User: The target is Gamma-butyrobetaine hydroxylase-like N-terminal domain-containing protein, from Chloroflexota.

Target sequence: MNIPEEIKLLPDGIHILWNDGVWCSYEYRTVRFQCGCAHCVNEMTGVRVISLSEISSDIQAIDYMYIGKYAVQFLWTDLHTTGIYPFETLRKLCETQNQ

Starting nanobody: QVQLVESGGGLVQAGDSLRLSCAASGRTSSSYNMGWFRQALGKEREFVAVIFSRSGYTYYTDSVKGRFTISRDNAKNTVYLQMNSLKPEDTAVYYCARGEFRLSDDFGSPDYYDYWGQGTQVTVSS

Predicted starting complex, target first:
């Protein structure tokens, strides 16, 4: 099970060192767009109701909090706080983005 | 235990600048926000500024935007409030505050801060 050893909030994005030694870098806007809370995704249909264009190009994460041993939650500069990001989801996002 | 000590207050004229310092002693923090509040005579303590330790993001009350700057020197365990273009309405006791991060946008409330300094008086004459 991959868990973060370190999460850094840098000017260029979120940087996570995973417990298997892998570093992942995430653009803030990409992670913000992936929010699965009721404001961003219709709970009944599962359809995303927010578009990428509605998220500021200079969006950043202000801080974060671990949720148990399996997720992280961010406070964003648009004051959005309700998104929970399972570690598995963040790791898969990194692997999808891997260049 | 954490102790916070403010310094740098004083009597100045309108238009002057002052820099307040808040030295923290005790254990080093990992995930705390540091803020400045102020309380004018006969008024409630009000939010001035906050800096978040992990991101360095800063937020200000509207009346001080563009004039005040909060900053942090992690090596010195010190937070600063640079106050430029001071006005008589900036006259207050200024308090440094430290609180653990909470996942809410309510960081402007005094109730969310765990540690407070004793305050430093800033008086701006016209």
């Amino acid at each position: 099970m991959n868990i973060p050893e370190e999460i850094k909030l840098l000017p260029d994005g979120i940087h996570i060192l995973w417990n298997d030694g892998v570093w992942c870098s995430y653009e803030y806007r990409t992670v913000r767009f992936q929010c699965g809370c009721a404001h961003c995704v219709n709970e009944m249909t599962g359809v995303r109701v927010i578009s990428l264009s509605e998220i500021s190009s200079d969006i950043q994460a202000i801080d974060y909090m671990y949720i148990g041993k399996y997720a992280v939650q961010f406070l964003w500069t648009d004051l959005h706080t309700t998104g929970i990001y399972p570690f598995e989801t963040l790791r898969k996002l990194c692997e999808t983005q891997n260049q | 235990q954490v102790q916070l000590v403010e310094s740098g207050g004083g009597l100045v004229q309108a238009g002057d600048s002052l820099r307040l310092s808040c030295a923290a002693s005790g254990r080093t923090s990992s995930s705390y926000n540091m803020g400045w509040f102020r309380q004018a005579l006969g008024k409630e303590r009000e939010f001035v500024a906050v800096i978040f330790s992990r991101s360095g993001y800063t937020y200000y009350t509207d009346s001080v935007k563009g004039r005040f700057t909060i900053s942090r020197d992690n090596a010195k365990n010190t937070v600063y409030l640079q106050m430029n273009s001071l006005k008589p309405e900036d006259t207050a006791v200024y308090y440094c505050a430290r609180g653990e991060f909470r996942l809410s946008d309510d960081f402007g409330s005094p109730d969310y801060y765990d540690y407070w300094g004793q305050g430093t008086q800033v008086t701006v004459s016209s």

All structures and outcomes here are computed predictions, not laboratory measurements.

Numbering each chain sequentially, what does the first trial, L103P+G108M in the nanobody's CDR3, do?

Model: The modelled interface is essentially unchanged, so the start remains the incumbent. L103 rests against target Q73, F74 and L75, while the compact proline meets M65 and Q73. Position 108 has no stable contact either way. Elsewhere, binder Y59 reaches target L79, but binder R54 loses its hydrogen bond to the target's Y64 backbone, and binder S55 leaves target L9.

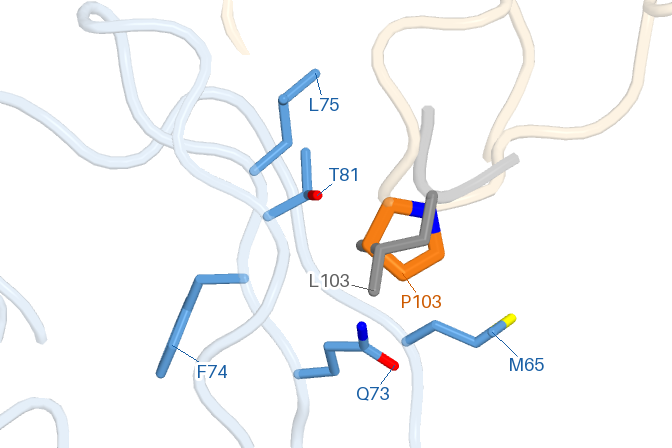
L103P is shown beside target M65, Q73, F74 and L75, with the old side chain gray, the new one orange and target residues blue. The close-ups each come from a single predicted structure, whose polar contacts are dashed; only those that persist from model to model count as bonds in the text.

User: What about L103P+D105V?

Model: The modelled interface improves, making this the incumbent. P103 touches target Y64 and M65 as well as leucine's former partners. V105 keeps aspartate's contact with target L79, and binder N33 and the R102 backbone gain hydrogen bonds to target D63, although binder F101 leaves target Y64 and M65. An uncharged valine plausibly suits a leucine neighbour better, but its effect is not isolated.

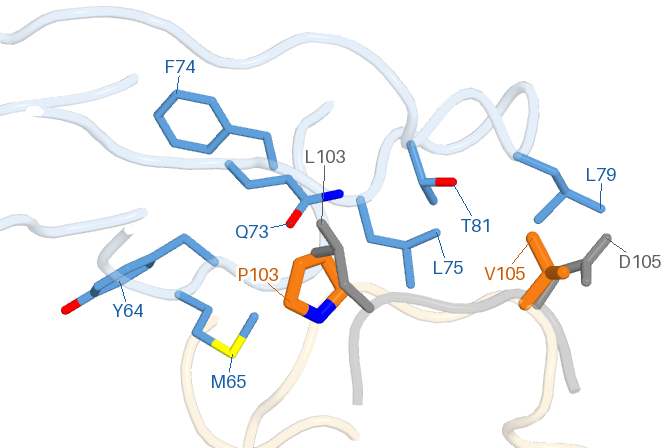
L103P+D105V is shown with target Y64, M65, Q73, F74, L75 and L79.

User: How does R54I+F101G fare on that design?

Model: The modelled interface deteriorates sharply, and no reliable pose emerges. In the incumbent, CDR2's R54 forms a salt bridge with target D63 and hydrogen-bonds to the Y64 backbone, while CDR3's F101 lies against D63. Losing the charge, the ring or both could be responsible.

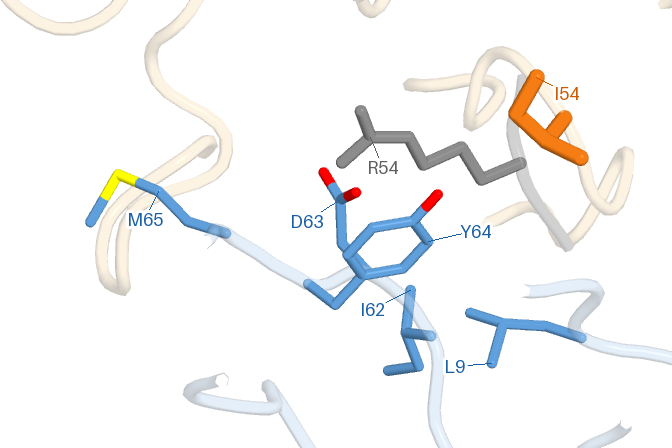
R54I is overlaid on the earlier pose near target I62, D63 and Y64.

User: And F52M+Y57F, both in CDR2?

Model: There is a large deterioration, leaving the nanobody's modelled placement uncertain. F52 covers target I62, D63 and L75, and Y57 meets target I62 and T77. Both replacements are hydrophobic, so the ring shape at 52 or the hydroxyl at 57 may matter beyond simple greasiness.

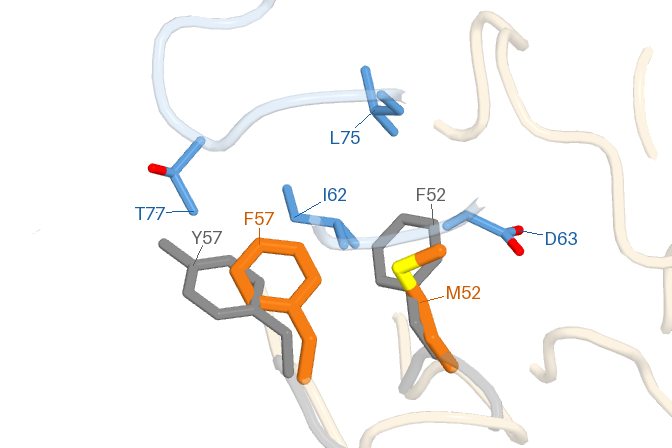
F52M+Y57F is laid onto the earlier pose beside target I62, D63, L75 and T77.

User: What happens with R54K+S55M?

Model: The modelled interface deteriorates greatly, with no dependable pose. S55 in CDR2 tucks against target L9 and I62 and hydrogen-bonds to the I62 backbone, where methionine may be too bulky. Lysine keeps R54's charge but offers fewer hydrogen-bond donors, so either mutation could contribute.

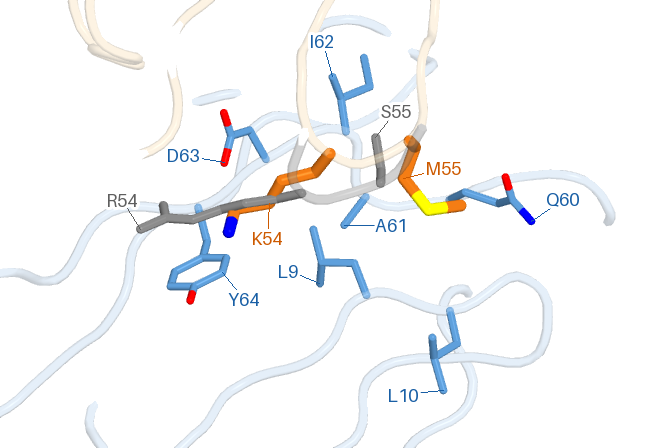
R54K+S55M appears with target L9, I62, D63 and Y64.

User: What does F52I+R102Y give?

Model: It gives a steep deterioration, and the complex cannot be modelled confidently. Branched isoleucine may fit poorly where F52's flat ring meets target I62, D63 and L75. CDR3's R102 bonds to target D63 through its backbone, which tyrosine also has, so that contact alone implies no need for arginine.

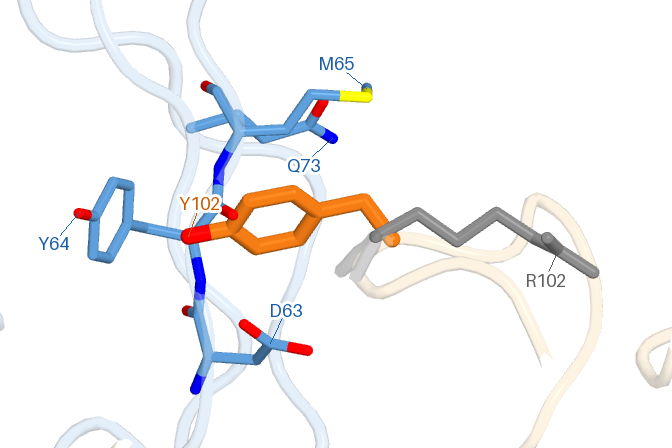
R102Y is superimposed on the earlier pose near target D63, Y64, M65 and Q73.

User: How about E100R+G108M in CDR3?

Model: The modelled interface improves, and both mutations join the incumbent. Neither position touches the target consistently, before or after. Binder F101 gains target Y64, M65 and F74, while binder P103 gives up F74 and L75 and the R102 backbone bond disappears. The loop may settle differently, but direct contacts at the mutated sites do not explain the gain.

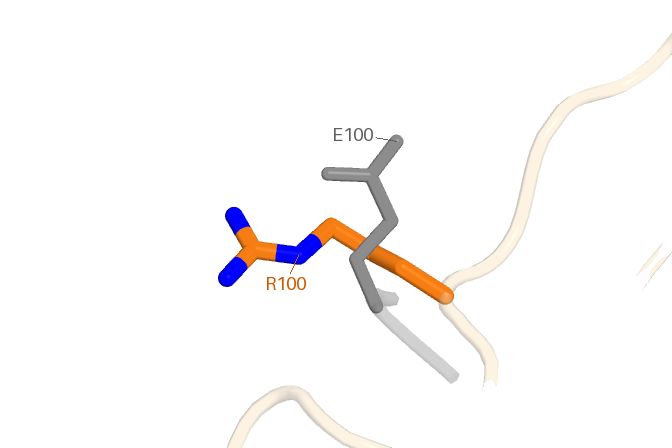
E100R is shown with no target residue near enough to draw.

User: What follows from F52L+F107W?

Model: The modelled interface deteriorates severely and has no trustworthy pose. F107 in CDR3 sits against target L75 and L79, a nonpolar patch where tryptophan may be too large. Leucine also removes the F52 ring that shares target L75, so the cause remains ambiguous.

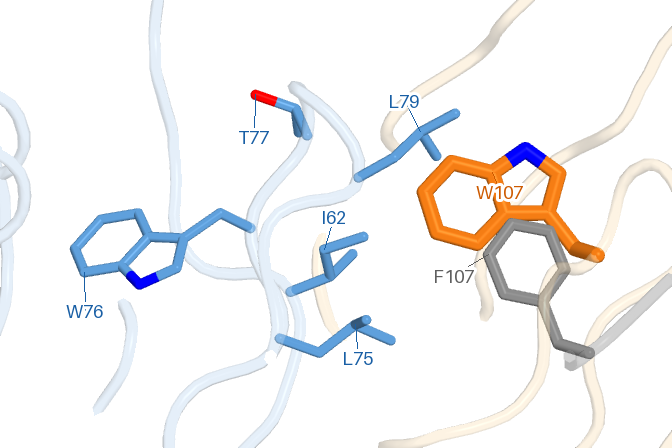
F107W is drawn with target L75, T77 and L79.

User: And Y57H+F101Y?

Model: The modelled interface deteriorates. H57 keeps target I62, loses T77 and gains a hydrogen bond to Q60, while binder Y59 also reaches I62. F101 spans target D63, Y64, M65, F74, L75 and T81, but tyrosine drops F74 and T81. The new contacts apparently fail to repay the lost packing.

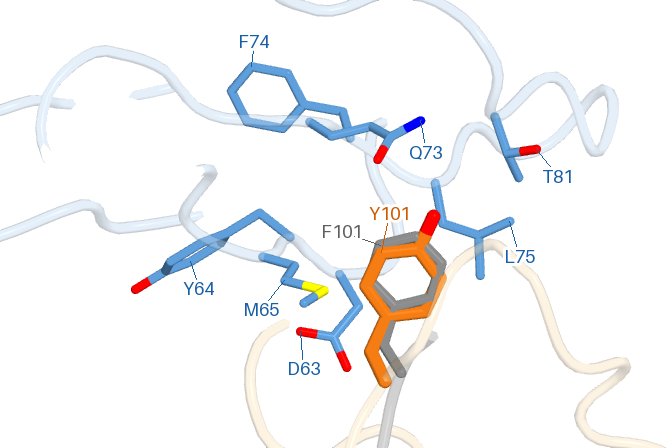
F101Y is shown among target D63, Y64, M65, F74, L75 and T81.

User: How does F52G+R54K compare with the incumbent?

Model: The modelled interface deteriorates drastically, and the nanobody finds no clear position. Glycine removes the whole side chain that covers target I62, D63 and L75, and it may loosen CDR2 as well. Lysine could still pair with target D63, but may not reproduce arginine's additional bond to the Y64 backbone.

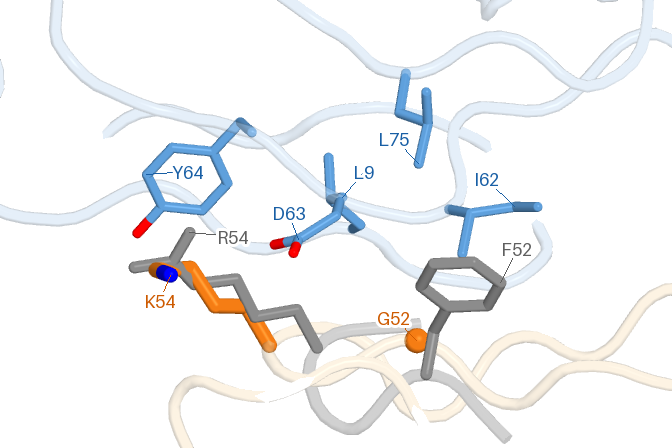
F52G+R54K is pictured with target I62, D63, Y64 and L75.

User: What is the result of Y57S+F101R?

Model: The deterioration of the modelled interface is large, with no convincing pose. Serine is probably too short to cover target I62 and T77 as Y57 does. Arginine might pair with target D63, but it also brings charge to the largely nonpolar surface beneath binder F101.

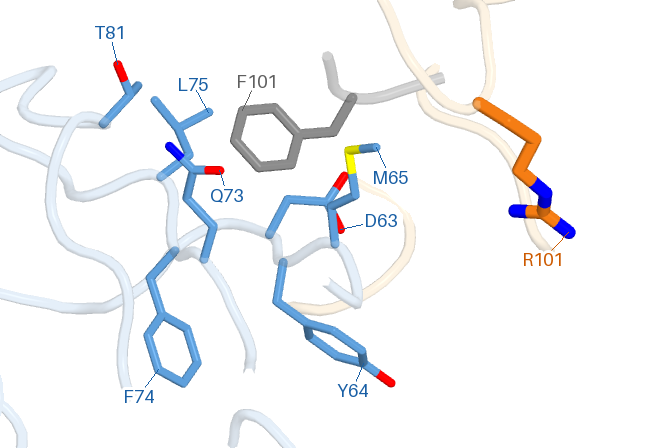
F101R is placed on the earlier pose among target D63, Y64, M65, F74 and L75.

User: What about R54Y+F107Y?

Model: The modelled interface deteriorates by a wide margin, and its geometry is left unresolved. Tyrosine at 54 cannot make arginine's salt bridge with target D63. At 107 it keeps the ring but adds a hydroxyl beside target L75 and L79, whose side chains offer no hydrogen-bond partner. Either mismatch could be costly.

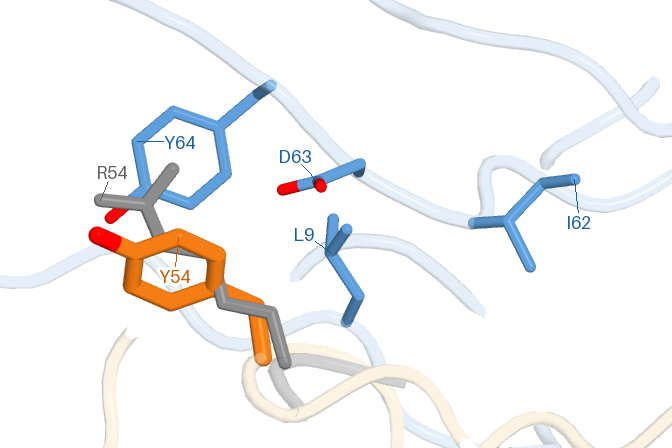
R54Y is shown near target L9, I62, D63 and Y64.

User: What does S55G+F101Y do?

Model: The modelled interface deteriorates heavily, with no credible placement. Glycine lacks the small polar side chain that S55 sets against target L9 and I62, and it makes the backbone more flexible. F101Y still gives a defined pose when paired with Y57H, which casts suspicion on S55G without isolating it.

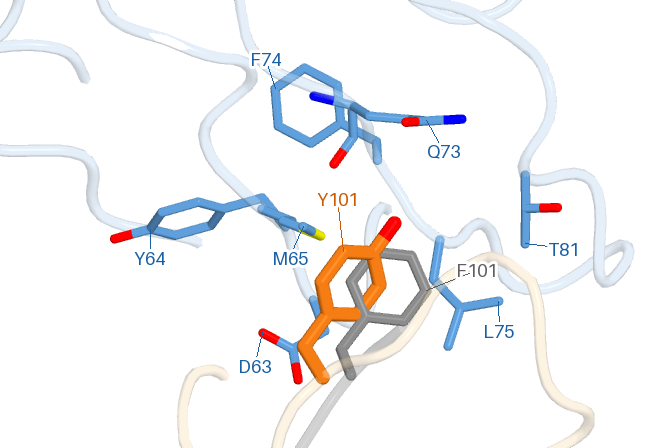
F101Y is overlaid on the earlier pose with target D63, Y64, M65, F74 and L75.

User: How does N33R+Y57V turn out?

Model: A large deterioration follows, and the modelled pose becomes unreliable. N33 in CDR1 hydrogen-bonds to target D63. Arginine has a suitable charge but may be too long for a spot that binder R54 already serves. Valine, meanwhile, probably lacks tyrosine's reach across target I62 and T77.

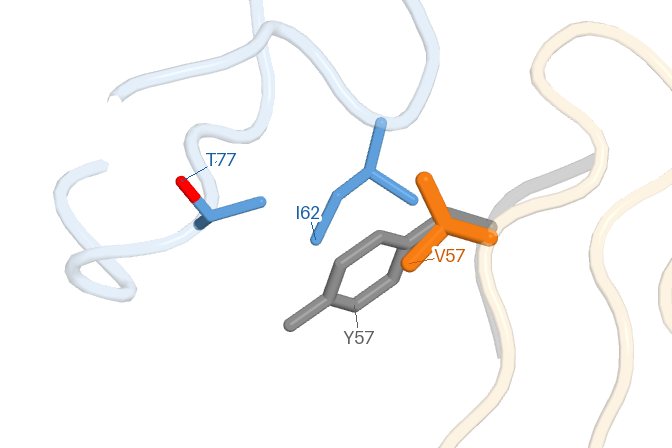
Y57V is drawn beside target I62 and T77.

User: And Y32D+Y112F?

Model: The modelled interface improves, so the incumbent takes on both mutations. Position 32 in CDR1 has no lasting target contact as tyrosine or aspartate. Y112 in CDR3 only grazes target D63, and phenylalanine makes no regular contact. The contacts do not account for this gain, though an indirect effect on loop shape is possible.

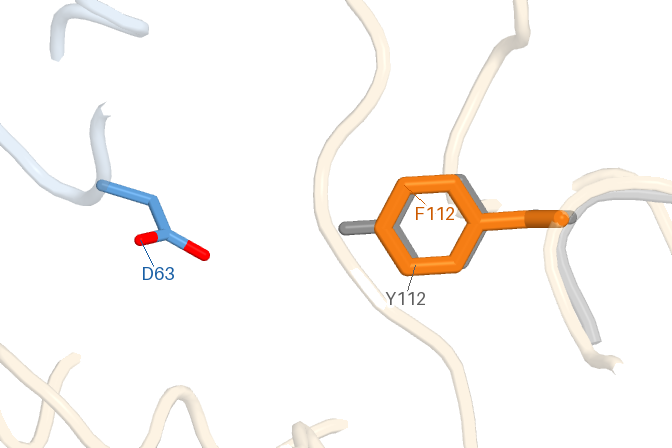
Y112F is shown with target D63.

User: What does R54I+S55Y do to that design?

Model: It makes the modelled interface deteriorate sharply, leaving no well-defined pose. Isoleucine cannot supply R54's polar bonds to target D63 and Y64. Tyrosine is much larger than serine and may crowd the place where S55 meets target L9 and the I62 backbone.

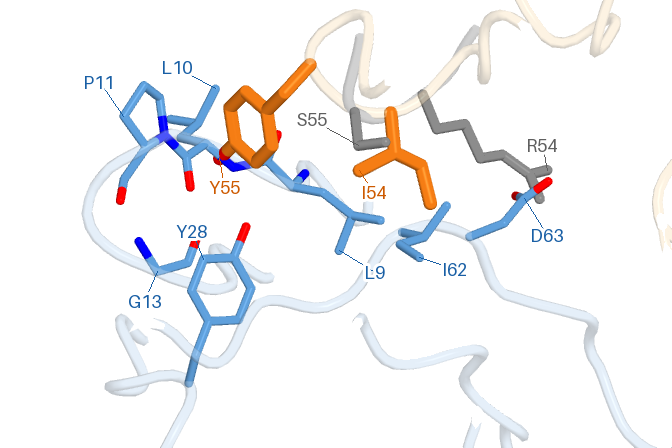
R54I+S55Y is laid onto the earlier pose near target L9, L10, P11, I62 and D63.

User: What happens with F52Y+Y57W?

Model: The modelled interface deteriorates greatly, although a pose survives. Y52 keeps phenylalanine's contacts with target I62, D63 and L75, while W57 retains I62 but loses T77. In CDR3, F101 leaves target F74 and T81, and F107 leaves target L75. Enlarging the CDR2 side chains may shift the whole binding face, so aromatic character alone seems insufficient.

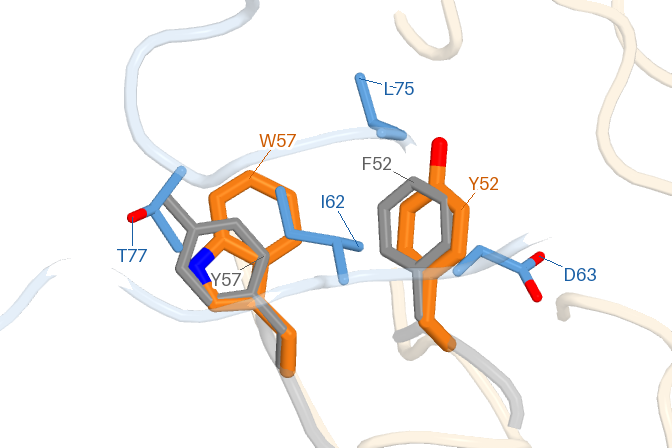
F52Y+Y57W appears beside target I62, D63, L75 and T77.

User: How about R54Y+S55A?

Model: The deterioration is severe, and no dependable complex is predicted. Tyrosine removes the positive charge facing target D63. Alanine stays small but has no hydroxyl, which probably costs the hydrogen bond to the target's I62 backbone. Their separate shares are unknown.

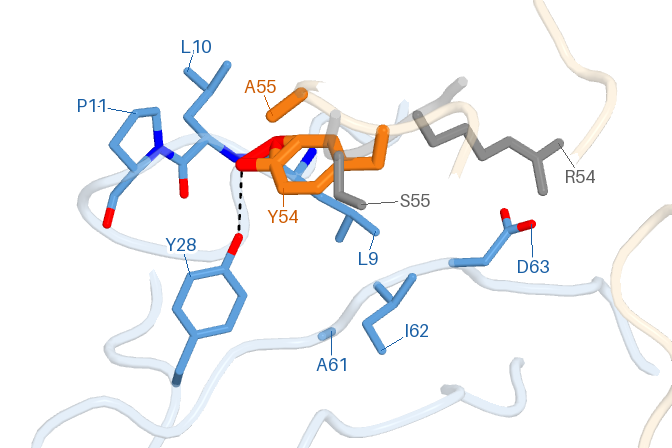
R54Y+S55A is shown with target L9, A61, I62 and D63.

User: And R54K+F101Y?

Model: The modelled interface deteriorates. K54 keeps the salt bridge with target D63 and still lies against Y64, but loses the bond to its backbone. Y101 again drops target F74 and T81. Since a pose persists with lysine here, S55M and F52G probably contribute to the larger losses in the other R54K trials.

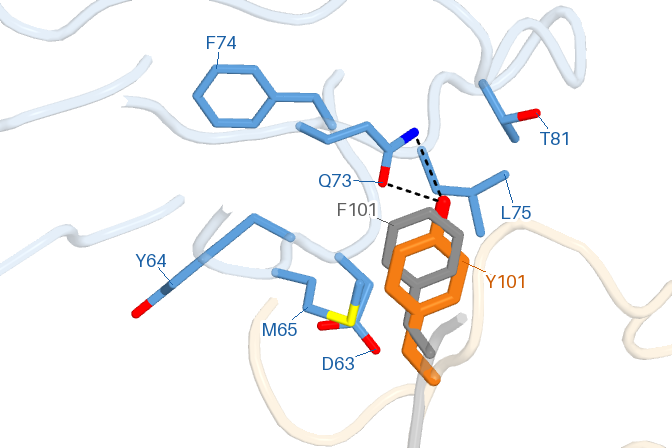
F101Y is pictured with target D63, Y64, M65, F74, L75 and T81.

User: Which design is best overall, and what does this target want from a binder?

Model: The best carries Y32D+E100R+L103P+D105V+G108M+Y112F. Its modelled interface improves greatly on the start and is predicted with moderate confidence.

Final nanobody: QVQLVESGGGLVQAGDSLRLSCAASGRTSSSDNMGWFRQALGKEREFVAVIFSRSGYTYYTDSVKGRFTISRDNAKNTVYLQMNSLKPEDTAVYYCARGRFRPSVDFMSPDFYDYWGQGTQVTVSS

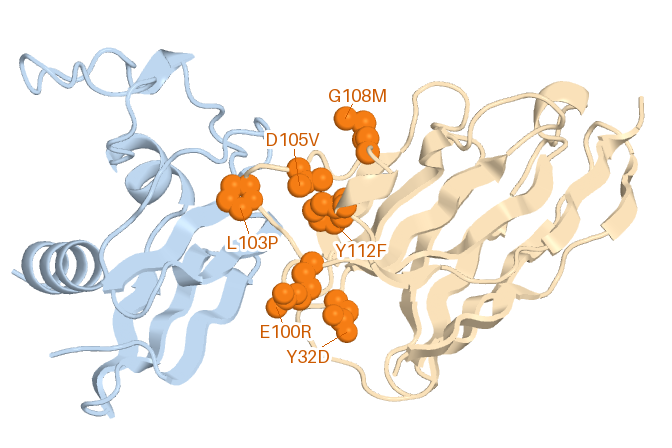
The whole final complex is shown with the target pale blue, the binder pale orange and the side chains that differ from the start as orange spheres.

The predictions favor a polar grip on the target strand from I62 to Y64. Binder N33 hydrogen-bonds to target D63, binder R54 pairs with D63 and bonds to the Y64 backbone, and the small binder S55 bonds to the I62 backbone.

Around it, they favor closely fitted rings: binder F52 over target I62, D63 and L75, binder Y57 over I62 and T77, binder F101 across the surface that includes M65, F74 and L75, and binder F107 against L75 and L79. A compact proline at binder position 103 is accommodated beside target M65 and Q73.

They disfavor replacing the arginine at 54, changing the serine at 55, and removing, enlarging or adding hydroxyls to the contacting aromatic rings, although paired mutations leave individual blame uncertain. The predicted gains come from keeping that core intact while varying nearby CDR3 positions and residues with little or no target contact.